Side-chain substitutions in a minibinder for FliT

The target is the flagellar protein FliT from Paenibacillus.

Target sequence: MKSSAAENLLLELRDITRAISDLDLENEADYESLHSLQYDQAQLREQIDQLSQMKGFSYTESDKSILLECIELEKMNNEAFAQKRQAARMELNRINESRKSKNTYLGEYRQHVGYFIDSQQ

Starting binder sequence: SIDKEEEKREDKIVNTLDILERISEYRIIIMTIFFYIQLFKGSGDGKEVEKIKEIIEEAEEFLEKL

A model of the two together, with the target as the first chain:
Amino acid sequence: MKSSAAENLLLELRDITRAISDLDLENEADYESLHSLQYDQAQLREQIDQLSQMKGFSYTESDKSILLECIELEKMNNEAFAQKRQAARMELNRINESRKSKNTYLGEYRQHVGYFIDSQQ
Amino acid sequence: SIDKEEEKREDKIVNTLDILERISEYRIIIMTIFFYIQLFKGSGDGKEVEKIKEIIEEAEEFLEKL
């Protein structure tokens, strides 16, 4: 039974995922924190993948509870980013309307962003 | 002319933020897939995973442009 090793990694991963959900995505300084935290998530993901593939491994009920909490936190992160991108589109539209010379370029850029967001959900 | 320089600076800032947001969204999708895969390991319910893999491939193509 490898519950202590998996549980510690999952708890650390949840704490990082929660730290991401607590970031203020309107604050550009938090983007460096976001990048660092997401890098840490990737490192922990690799460790958990390796552990979870070992013969005889299974998650405990406590482990599954942590995983469910992480899923809810990532849903919050996903919604926060969707709102951030929508707010950015509205701000770009306001800037574009006051300047006009950027309309064509911004329109094409927003179209690419819209494809990505729509494809995710 | 000063207005032109401000427009170029604003365009660069907007492009940088948009790329960072794309990278962050890509990573959120990867973590979401990871959590579901761990939770339902061996279940065989991969429909959401396959949709998200397609999104990840598109996001990777956009990331390679930078």
């Amino acid at each position: 039974m490898k519950s202590s090793a998996a549980e510690n990694l999952l708890l650390e991963l949840r704490d990082i995922t929660r730290a991401i959900s607590d970031l203020d995505l309107e604050n550009e300084a938090d983007y460096e924190s976001l990048h660092s935290l997401q890098y840490d998530q990737a490192q922990l993901r690799e460790q958990i993948d390796q552990l979870s593939q070992m013969k005889g491994f299974s998650y405990t009920e406590s482990d599954k509870s942590i995983l469910l909490e992480c899923i809810e936190l990532e849903k919050m992160n996903n919604e926060a980013f969707a709102q951030k991108r929508q707010a950015a589109r509205m701000e770009l539209n306001r800037i574009n309307e006051s300047r006009k010379s950027k309309n064509t370029y911004l329109g094409e850029y927003r179209q690419h962003v819209g494809y990505f967001i729509d494809s995710q959900q | 002319s000063i207005d032109k320089e401000e427009e170029k600076r604003e365009d660069k800032i907007v492009n940088t933020l948009d790329i960072l947001e794309r990278i962050s969204e890509y990573r959120i999708i990867i973590m979401t897939i990871f959590f579901y895969i761990q939770l339902f390991k061996g279940s065989g319910d991969g429909k959401e995973v396959e949709k998200i893999k397609e999104i990840i491939e598109e996001a990777e193509e956009f990331l390679e442009k930078l």

Every structure here is a computed model, and every binding outcome is a prediction drawn from those models, not a measurement.

The first variant is E21D. In the starting design, our first parent, binder Glu21 hydrogen-bonds to target Tyr31 and rests against Tyr31, Phe81 and Lys84. Predicted binding is essentially unchanged, and the parent stays. The shorter aspartate keeps the hydrogen bond and leans on target Arg85, so either acid appears able to serve Tyr31.

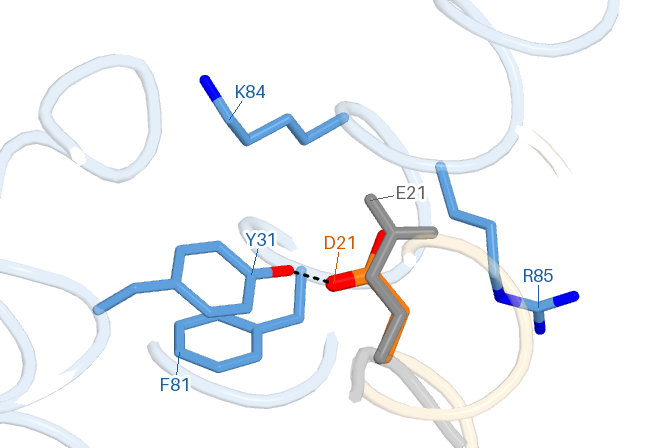
E21D is shown with target Tyr31, Phe81, Lys84 and Arg85, with the old side chain gray, the new one orange and target residues blue. Dashes in these pictures mark polar contacts in a single prediction; only those that persist from model to model count as bonds in the text.

D11Q/D18Y/F34L replaces binder Asp11, which has no steady contact, Asp18, which grazes target Arg85, and Phe34, which lies against target Arg45, Ile48 and Asp49. The variant is far less likely to bind, by the model, and has no reliable placement on the target. Leucine may cover that patch less well than a broad ring, but any of the substitutions could be responsible.

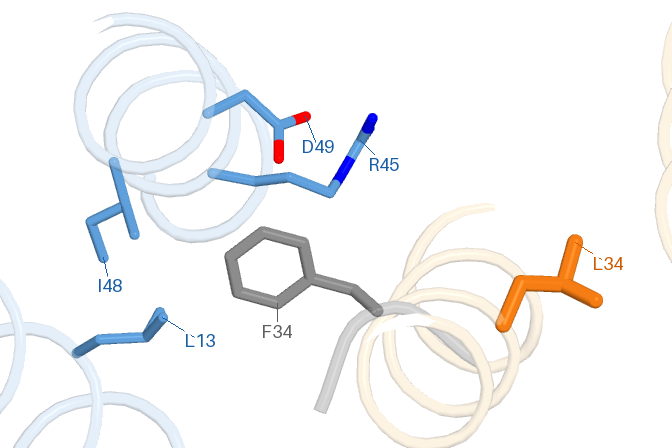
F34L is overlaid on the parent's pose beside target Leu13, Arg45, Ile48 and Asp49.

F35R changes a binder phenylalanine nestled among target Leu13, Cys70, Ile71 and Glu74. It is predicted to impair binding severely, and no dependable complex emerges. The site is largely nonpolar, and burying a charge there probably costs more than nearby Glu74 can repay.

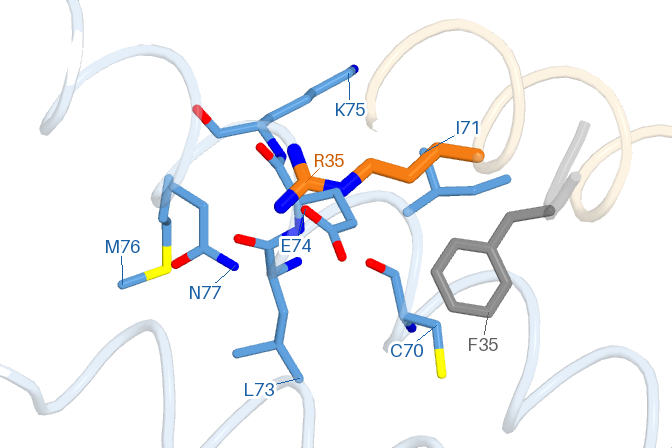
F35R is overlaid on the parent's pose near target Cys70, Ile71 and Glu74.

In R22L/M31Q/Y36W, binder Arg22 starts near the like-charged target Arg85, Met31 touches target Leu13, Gln41 and Glu74, and Tyr36 touches target Ile71. Together they are predicted to impair binding, and the binder's position becomes uncertain. Removing a repulsion ought to help, so a polar glutamine beside Leu13 or a bulky tryptophan beside Ile71 is the likelier cause, though neither is tested alone.

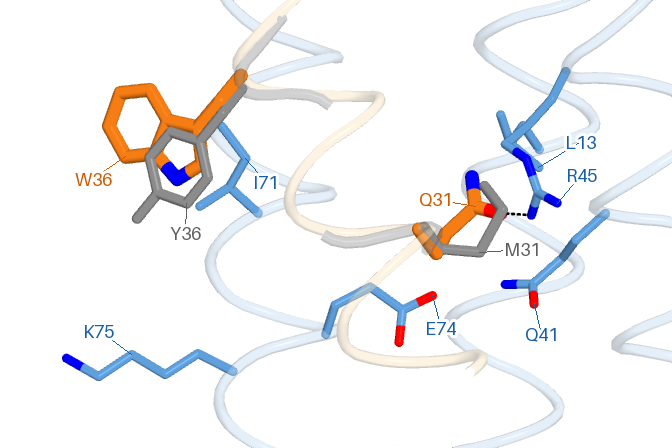
M31Q and Y36W are shown with target Leu13, Gln41, Arg45, Ile71, Glu74 and Lys75.

L20E replaces a leucine on the binder's first helix that leans on target Tyr31. This is predicted to improve binding, and the variant becomes the parent. Glu20 only brushes target His35, but the whole binder shifts: its Ile28 reaches target Glu74 and its Met31 reaches target Arg45, while its Arg27 loses a hydrogen bond to His35. The benefit may come from this reseating more than from the glutamate's own contact.

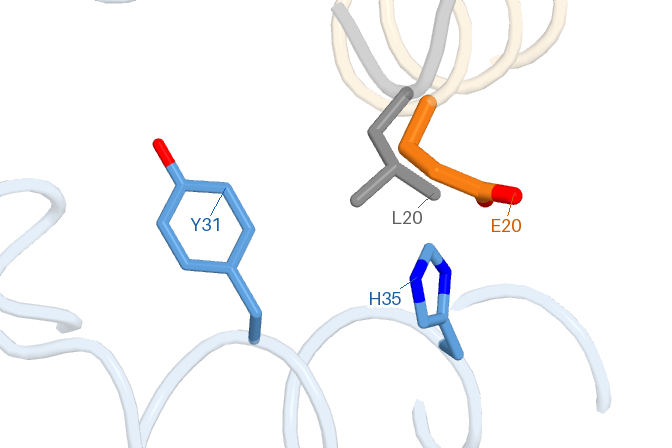
L20E is shown with target Tyr31 and His35.

On the binder's second helix, K53M replaces a lysine that forms a salt bridge with target Asp49. The model finds binding about as likely as before, so the parent is retained. Methionine still lies against Asp49, suggesting that the charge pairing adds little, as is common where water competes for the charges.

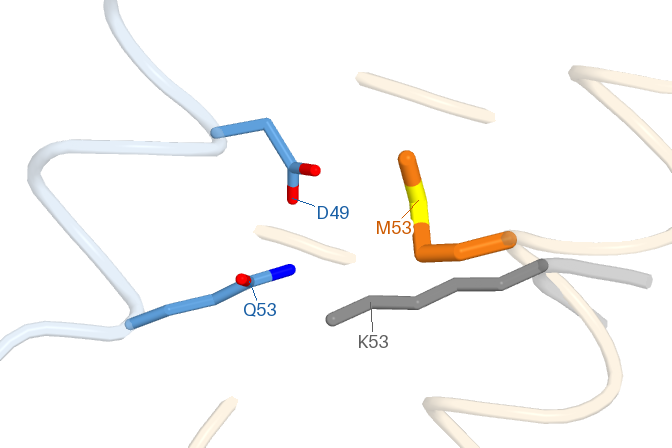
K53M is shown with target Asp49 and Gln53.

F35L/G42V/F62Q returns to binder Phe35, with its contacts to target Leu13, Cys70, Ile71 and Glu74, and also changes Gly42 and Phe62, which have no steady target partners. The variant is more likely to bind, by the model, and all three substitutions pass into the new parent. Leu35 keeps Cys70 and Ile71, Val42 meets target Tyr59 and Lys64, and Gln62 grazes target Arg85. Binder Lys41 also settles against Tyr59. Valine adds nonpolar surface and usually suits a helix better than glycine, which is a plausible but unisolated source of the gain.

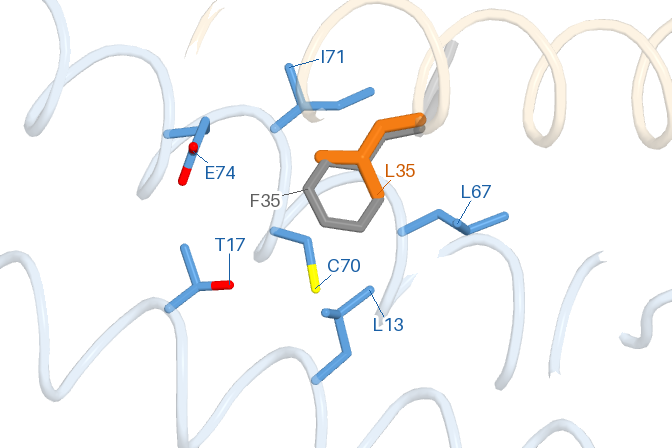
F35L is shown with target Leu13, Thr17, Leu67, Cys70, Ile71 and Glu74.

E10Q/E21F removes two binder acids. Glu10 touches target Leu92 and forms a salt bridge with Arg99, while Glu21 hydrogen-bonds to target Tyr31. The pair is predicted to impair binding and is dropped. Gln10 moves to target Ile95, and Phe21 spreads over target Tyr31, Lys84 and Arg85. New polar links form elsewhere, including a salt bridge from binder Asp18 to target Arg89, but apparently fail to offset the changes along this positively charged stretch of the target.

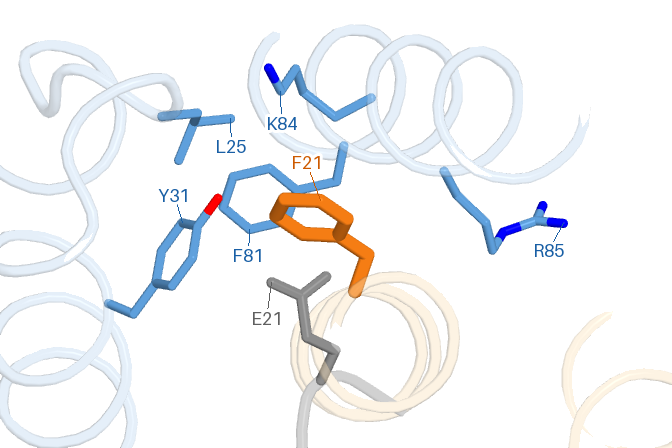
E21F is shown with target Leu25, Tyr31, Phe81, Lys84 and Arg85.

R9H/E21I/L35I alters binder Arg9, which has no steady contact, Glu21, the partner of target Tyr31, and Leu35, which sits on target Cys70 and Ile71. By the model, this variant is less likely to bind. His9 stays clear of the target, Ile21 leaves Tyr31 for Lys84 and Arg85, and Ile35 adds target Leu67 to its neighbors. Losing Tyr31 may matter, or isoleucine's branch near the backbone may fit less comfortably at position 35.

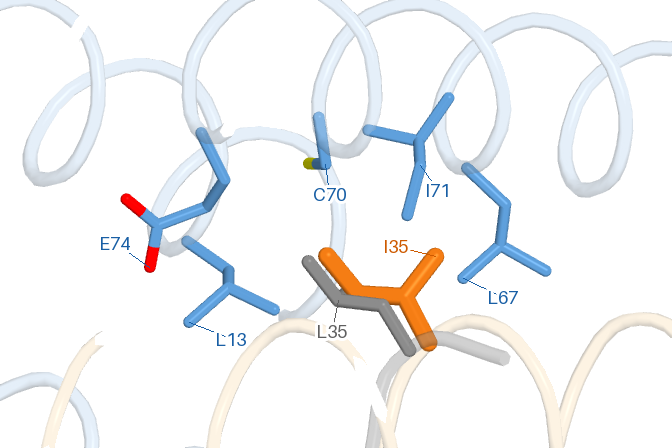
L35I is shown with target Leu13, Leu67, Cys70, Ile71 and Glu74.

Next is D11A/S24I/I28S. Binder Asp11 has no steady partner, Ser24 touches target Phe81 and shares a backbone hydrogen bond with target Gln38, and Ile28 lies against target Glu74, Asn77, Asn78 and Phe81. Predicted binding holds level, and the parent stays. Ala11 remains free, Ile24 adds packing with target Tyr31, Leu34 and His35, and Ser28 trades some packing for hydrogen bonds to Glu74 and Asn78. Both sites may be tolerant, or a gain at one may mask a loss at the other.

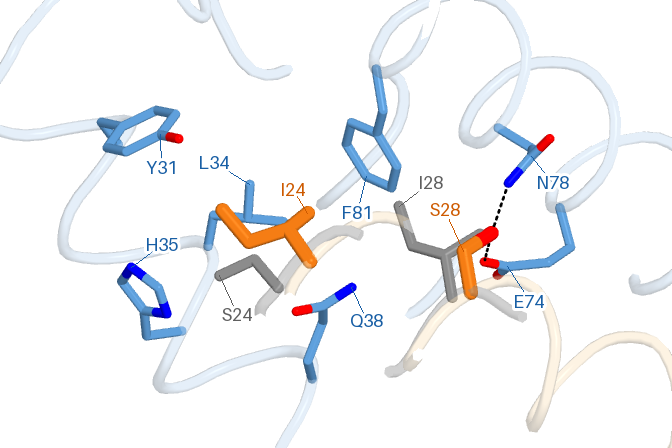
S24I and I28S are shown with target Tyr31, Leu34, His35, Gln38, Glu74, Asn78 and Phe81.

E25I replaces a binder glutamate that rests on target Phe81 and forms a salt bridge with Arg85. The substitution is predicted to impair binding. Isoleucine hardly reaches Arg85, and binder Glu21 also loses its hydrogen bond to target Tyr31. A long acidic side chain seems well suited here, since it can lie along the ring and still meet the arginine.

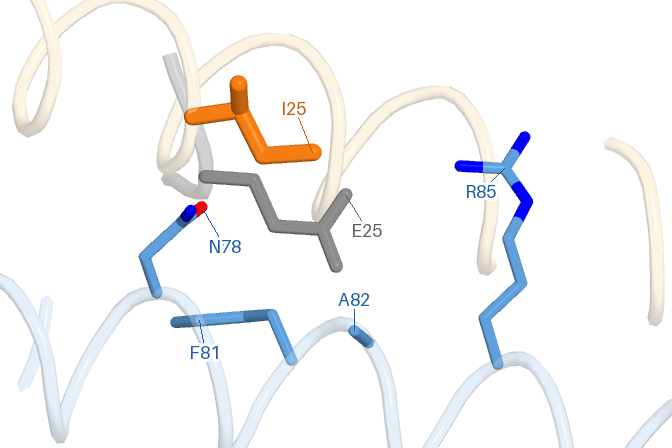
E25I is shown with target Asn78, Phe81, Ala82 and Arg85.

R9Y/E10Y/E25N changes the unengaged binder Arg9, along with Glu10 and Glu25, which pair with target Arg99 and Arg85 respectively. Binding is less likely in the model. Tyr9 makes no steady contact, while Tyr10 lies along target Leu92, Ile95 and Asn96 and hydrogen-bonds to Asn96. Asn25 only skims target Asn78 and Arg85, and binder Ser24 loses its backbone hydrogen bond. Given E25I, the missing acid at position 25 is a reasonable suspect.

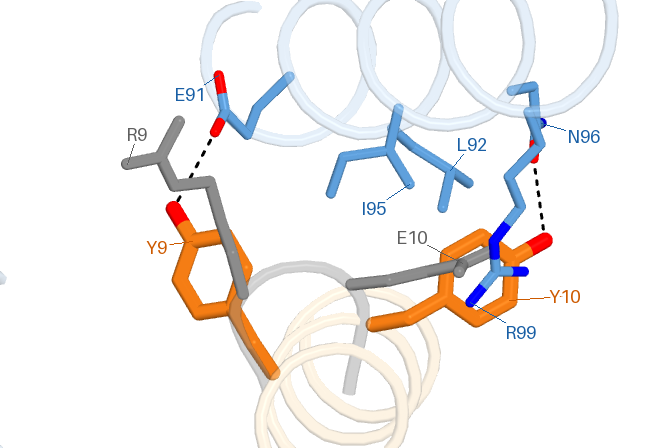
R9Y and E10Y are shown with target Glu91, Leu92, Ile95, Asn96 and Arg99.

R9E/L39F reverses the charge of binder Arg9 and enlarges Leu39, which sits against target Lys64 and Leu68. The model predicts a large loss of binding. Glu9 remains off the interface, whereas Phe39 keeps the old neighbors and adds target Ile71, and binder Lys41 slips off target Tyr59. The ring may crowd this end of the interface, although the contacts alone do not explain so steep a decline and R9E could contribute.

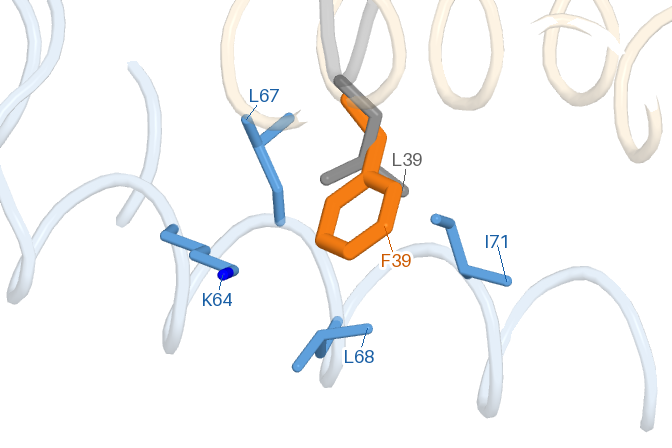
L39F is shown with target Lys64, Leu67, Leu68 and Ile71.

D18I/E21F/S24I involves binder Asp18, now without a steady contact, Glu21, bonded to target Tyr31, and Ser24, beside target Gln38 and Phe81. The predicted outcome matches the parent's, so nothing is carried forward. Ile18 stays free, Phe21 covers target Tyr31, Phe81, Lys84, Arg85 and Ala88, and Ile24 again reaches target Tyr31, Leu34 and His35. The hydrogen bond from position 21 is thus dispensable in this setting, perhaps because the added nonpolar packing compensates.

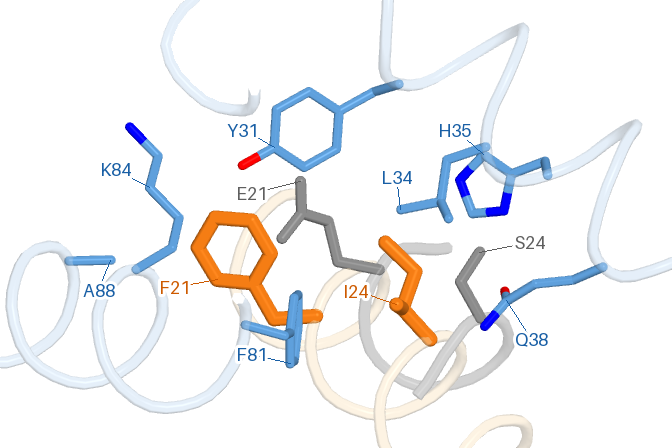
E21F and S24I are shown with target Tyr31, Leu34, His35, Gln38, Phe81, Lys84 and Ala88.

E10Q now appears alone, replacing the binder glutamate that touches target Leu92 and pairs with Arg99. It has no appreciable effect on predicted binding, and the parent stays. Gln10 merely brushes target Ile95, so the salt bridge seems to contribute little. The earlier decline with E10Q/E21F therefore points toward E21F, or toward the combination.

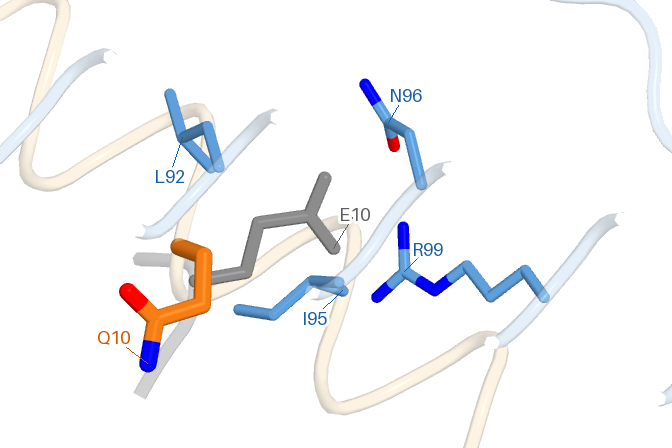
E10Q is shown with target Leu92, Ile95, Asn96 and Arg99.

L39S puts a small polar residue where binder Leu39 meets target Lys64 and Leu68. The variant is less likely to bind, by the model. Serine makes only glancing contact with target Leu67, and new contacts from binder Phe34 and Gln38 to target Asp49 do not make up the difference. Taken with the phenylalanine variant, this suggests a site that prefers a medium-sized nonpolar side chain.

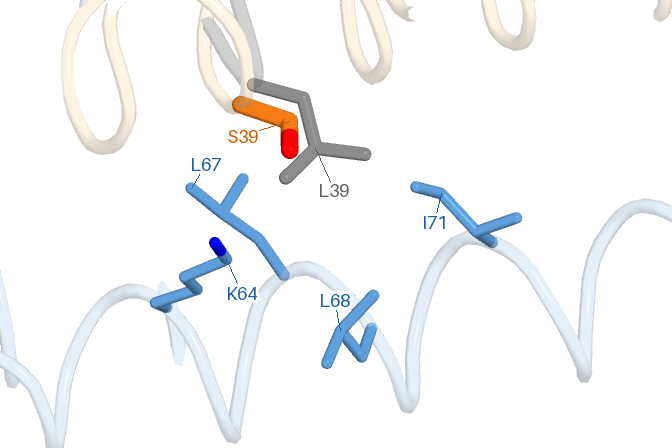
L39S is shown with target Lys64, Leu67, Leu68 and Ile71.

K41P replaces a binder lysine that hydrogen-bonds to target Ser52 and lies against Tyr59. This is predicted to impair binding. Pro41 has no steady contact, and neighboring Val42 comes away from target Tyr59 and Lys64. Proline cannot donate a backbone hydrogen bond, so it probably distorts the end of the helix as well as removing the lysine's interactions.

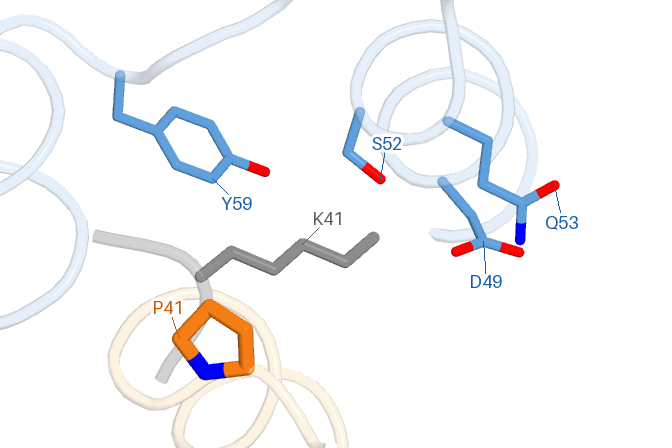
K41P is shown with target Asp49, Ser52, Gln53 and Tyr59.

K8S/S43T changes binder Lys8 and Ser43, neither of which has a steady contact with the target. The pair is predicted to improve binding and becomes the parent. Ser8 stays clear, Thr43 grazes target Lys64, and binder Phe34 regains target Asp49. That last contact also appears in variants that fare worse, so the contacts offer no clear explanation.

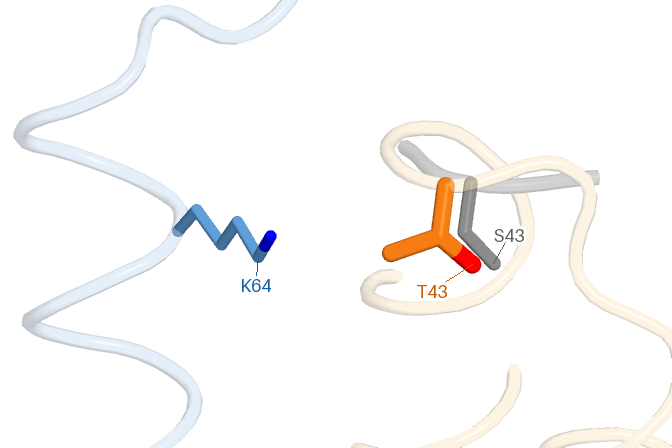
S43T is shown with target Lys64.

D18I/E25I replaces the unengaged binder Asp18 together with Glu25, which rests on target Phe81 and pairs with Arg85. The model rates binding as less likely, and the parent is kept. Ile18 skims target Leu92, and Ile25 touches Arg85 but cannot pair with its charge. A new salt bridge from binder Asp11 to target Arg99 does not rescue the variant, which again suggests that the acid at position 25 matters.

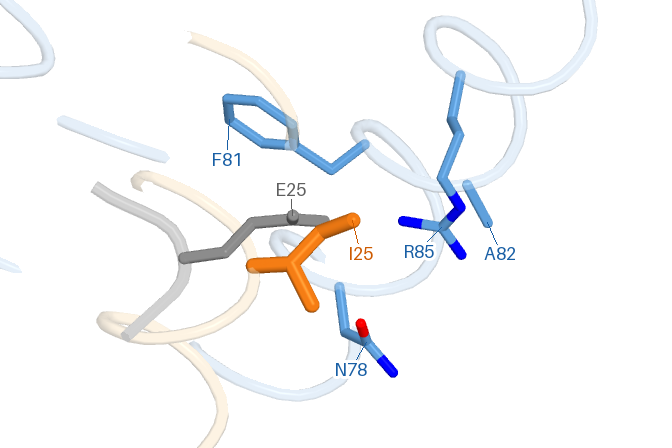
E25I is shown with target Asn78, Phe81, Ala82 and Arg85.

The best design overall carries K8S/L20E/F35L/G42V/S43T/F62Q. It has a confidently modeled interface and is predicted to be far more likely to bind than the starting design.

Final binder sequence: SIDKEEESREDKIVNTLDIEERISEYRIIIMTIFLYIQLFKVTGDGKEVEKIKEIIEEAEEQLEKL

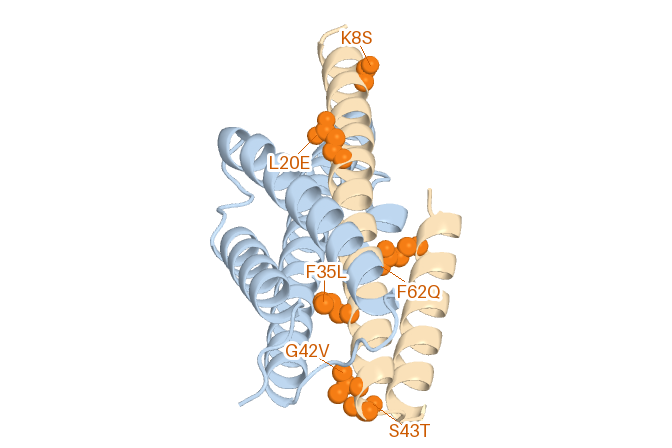
The final complex is shown with the target pale blue, the binder pale orange and the side chains that differ from the start as orange spheres.

For this target, the predictions favor a binder helix with a nonpolar center and selected polar contacts on either side. Binder Leu35 sits on target Cys70 and Ile71, and Leu39 on target Leu68 and Ile71. Binder Met31, against target Leu13, and Phe34, against target Arg45 and Ile48, also look worth keeping, though they are changed only in combinations. At the end of the helix, binder Lys41 and Val42 engage target Tyr59, with the lysine also bonding to Ser52.

Among the acids, the predictions favor binder Glu25 for pairing with target Arg85, and glutamate over leucine at position 20. An acid at position 21 suits target Tyr31, although phenylalanine is tolerated in a variant that also has Ile24. The charges at binder positions 10 and 53 appear optional. The models argue against arginine at 35, serine and possibly a bulky ring at 39, proline at 41, and loss of the acid at 25.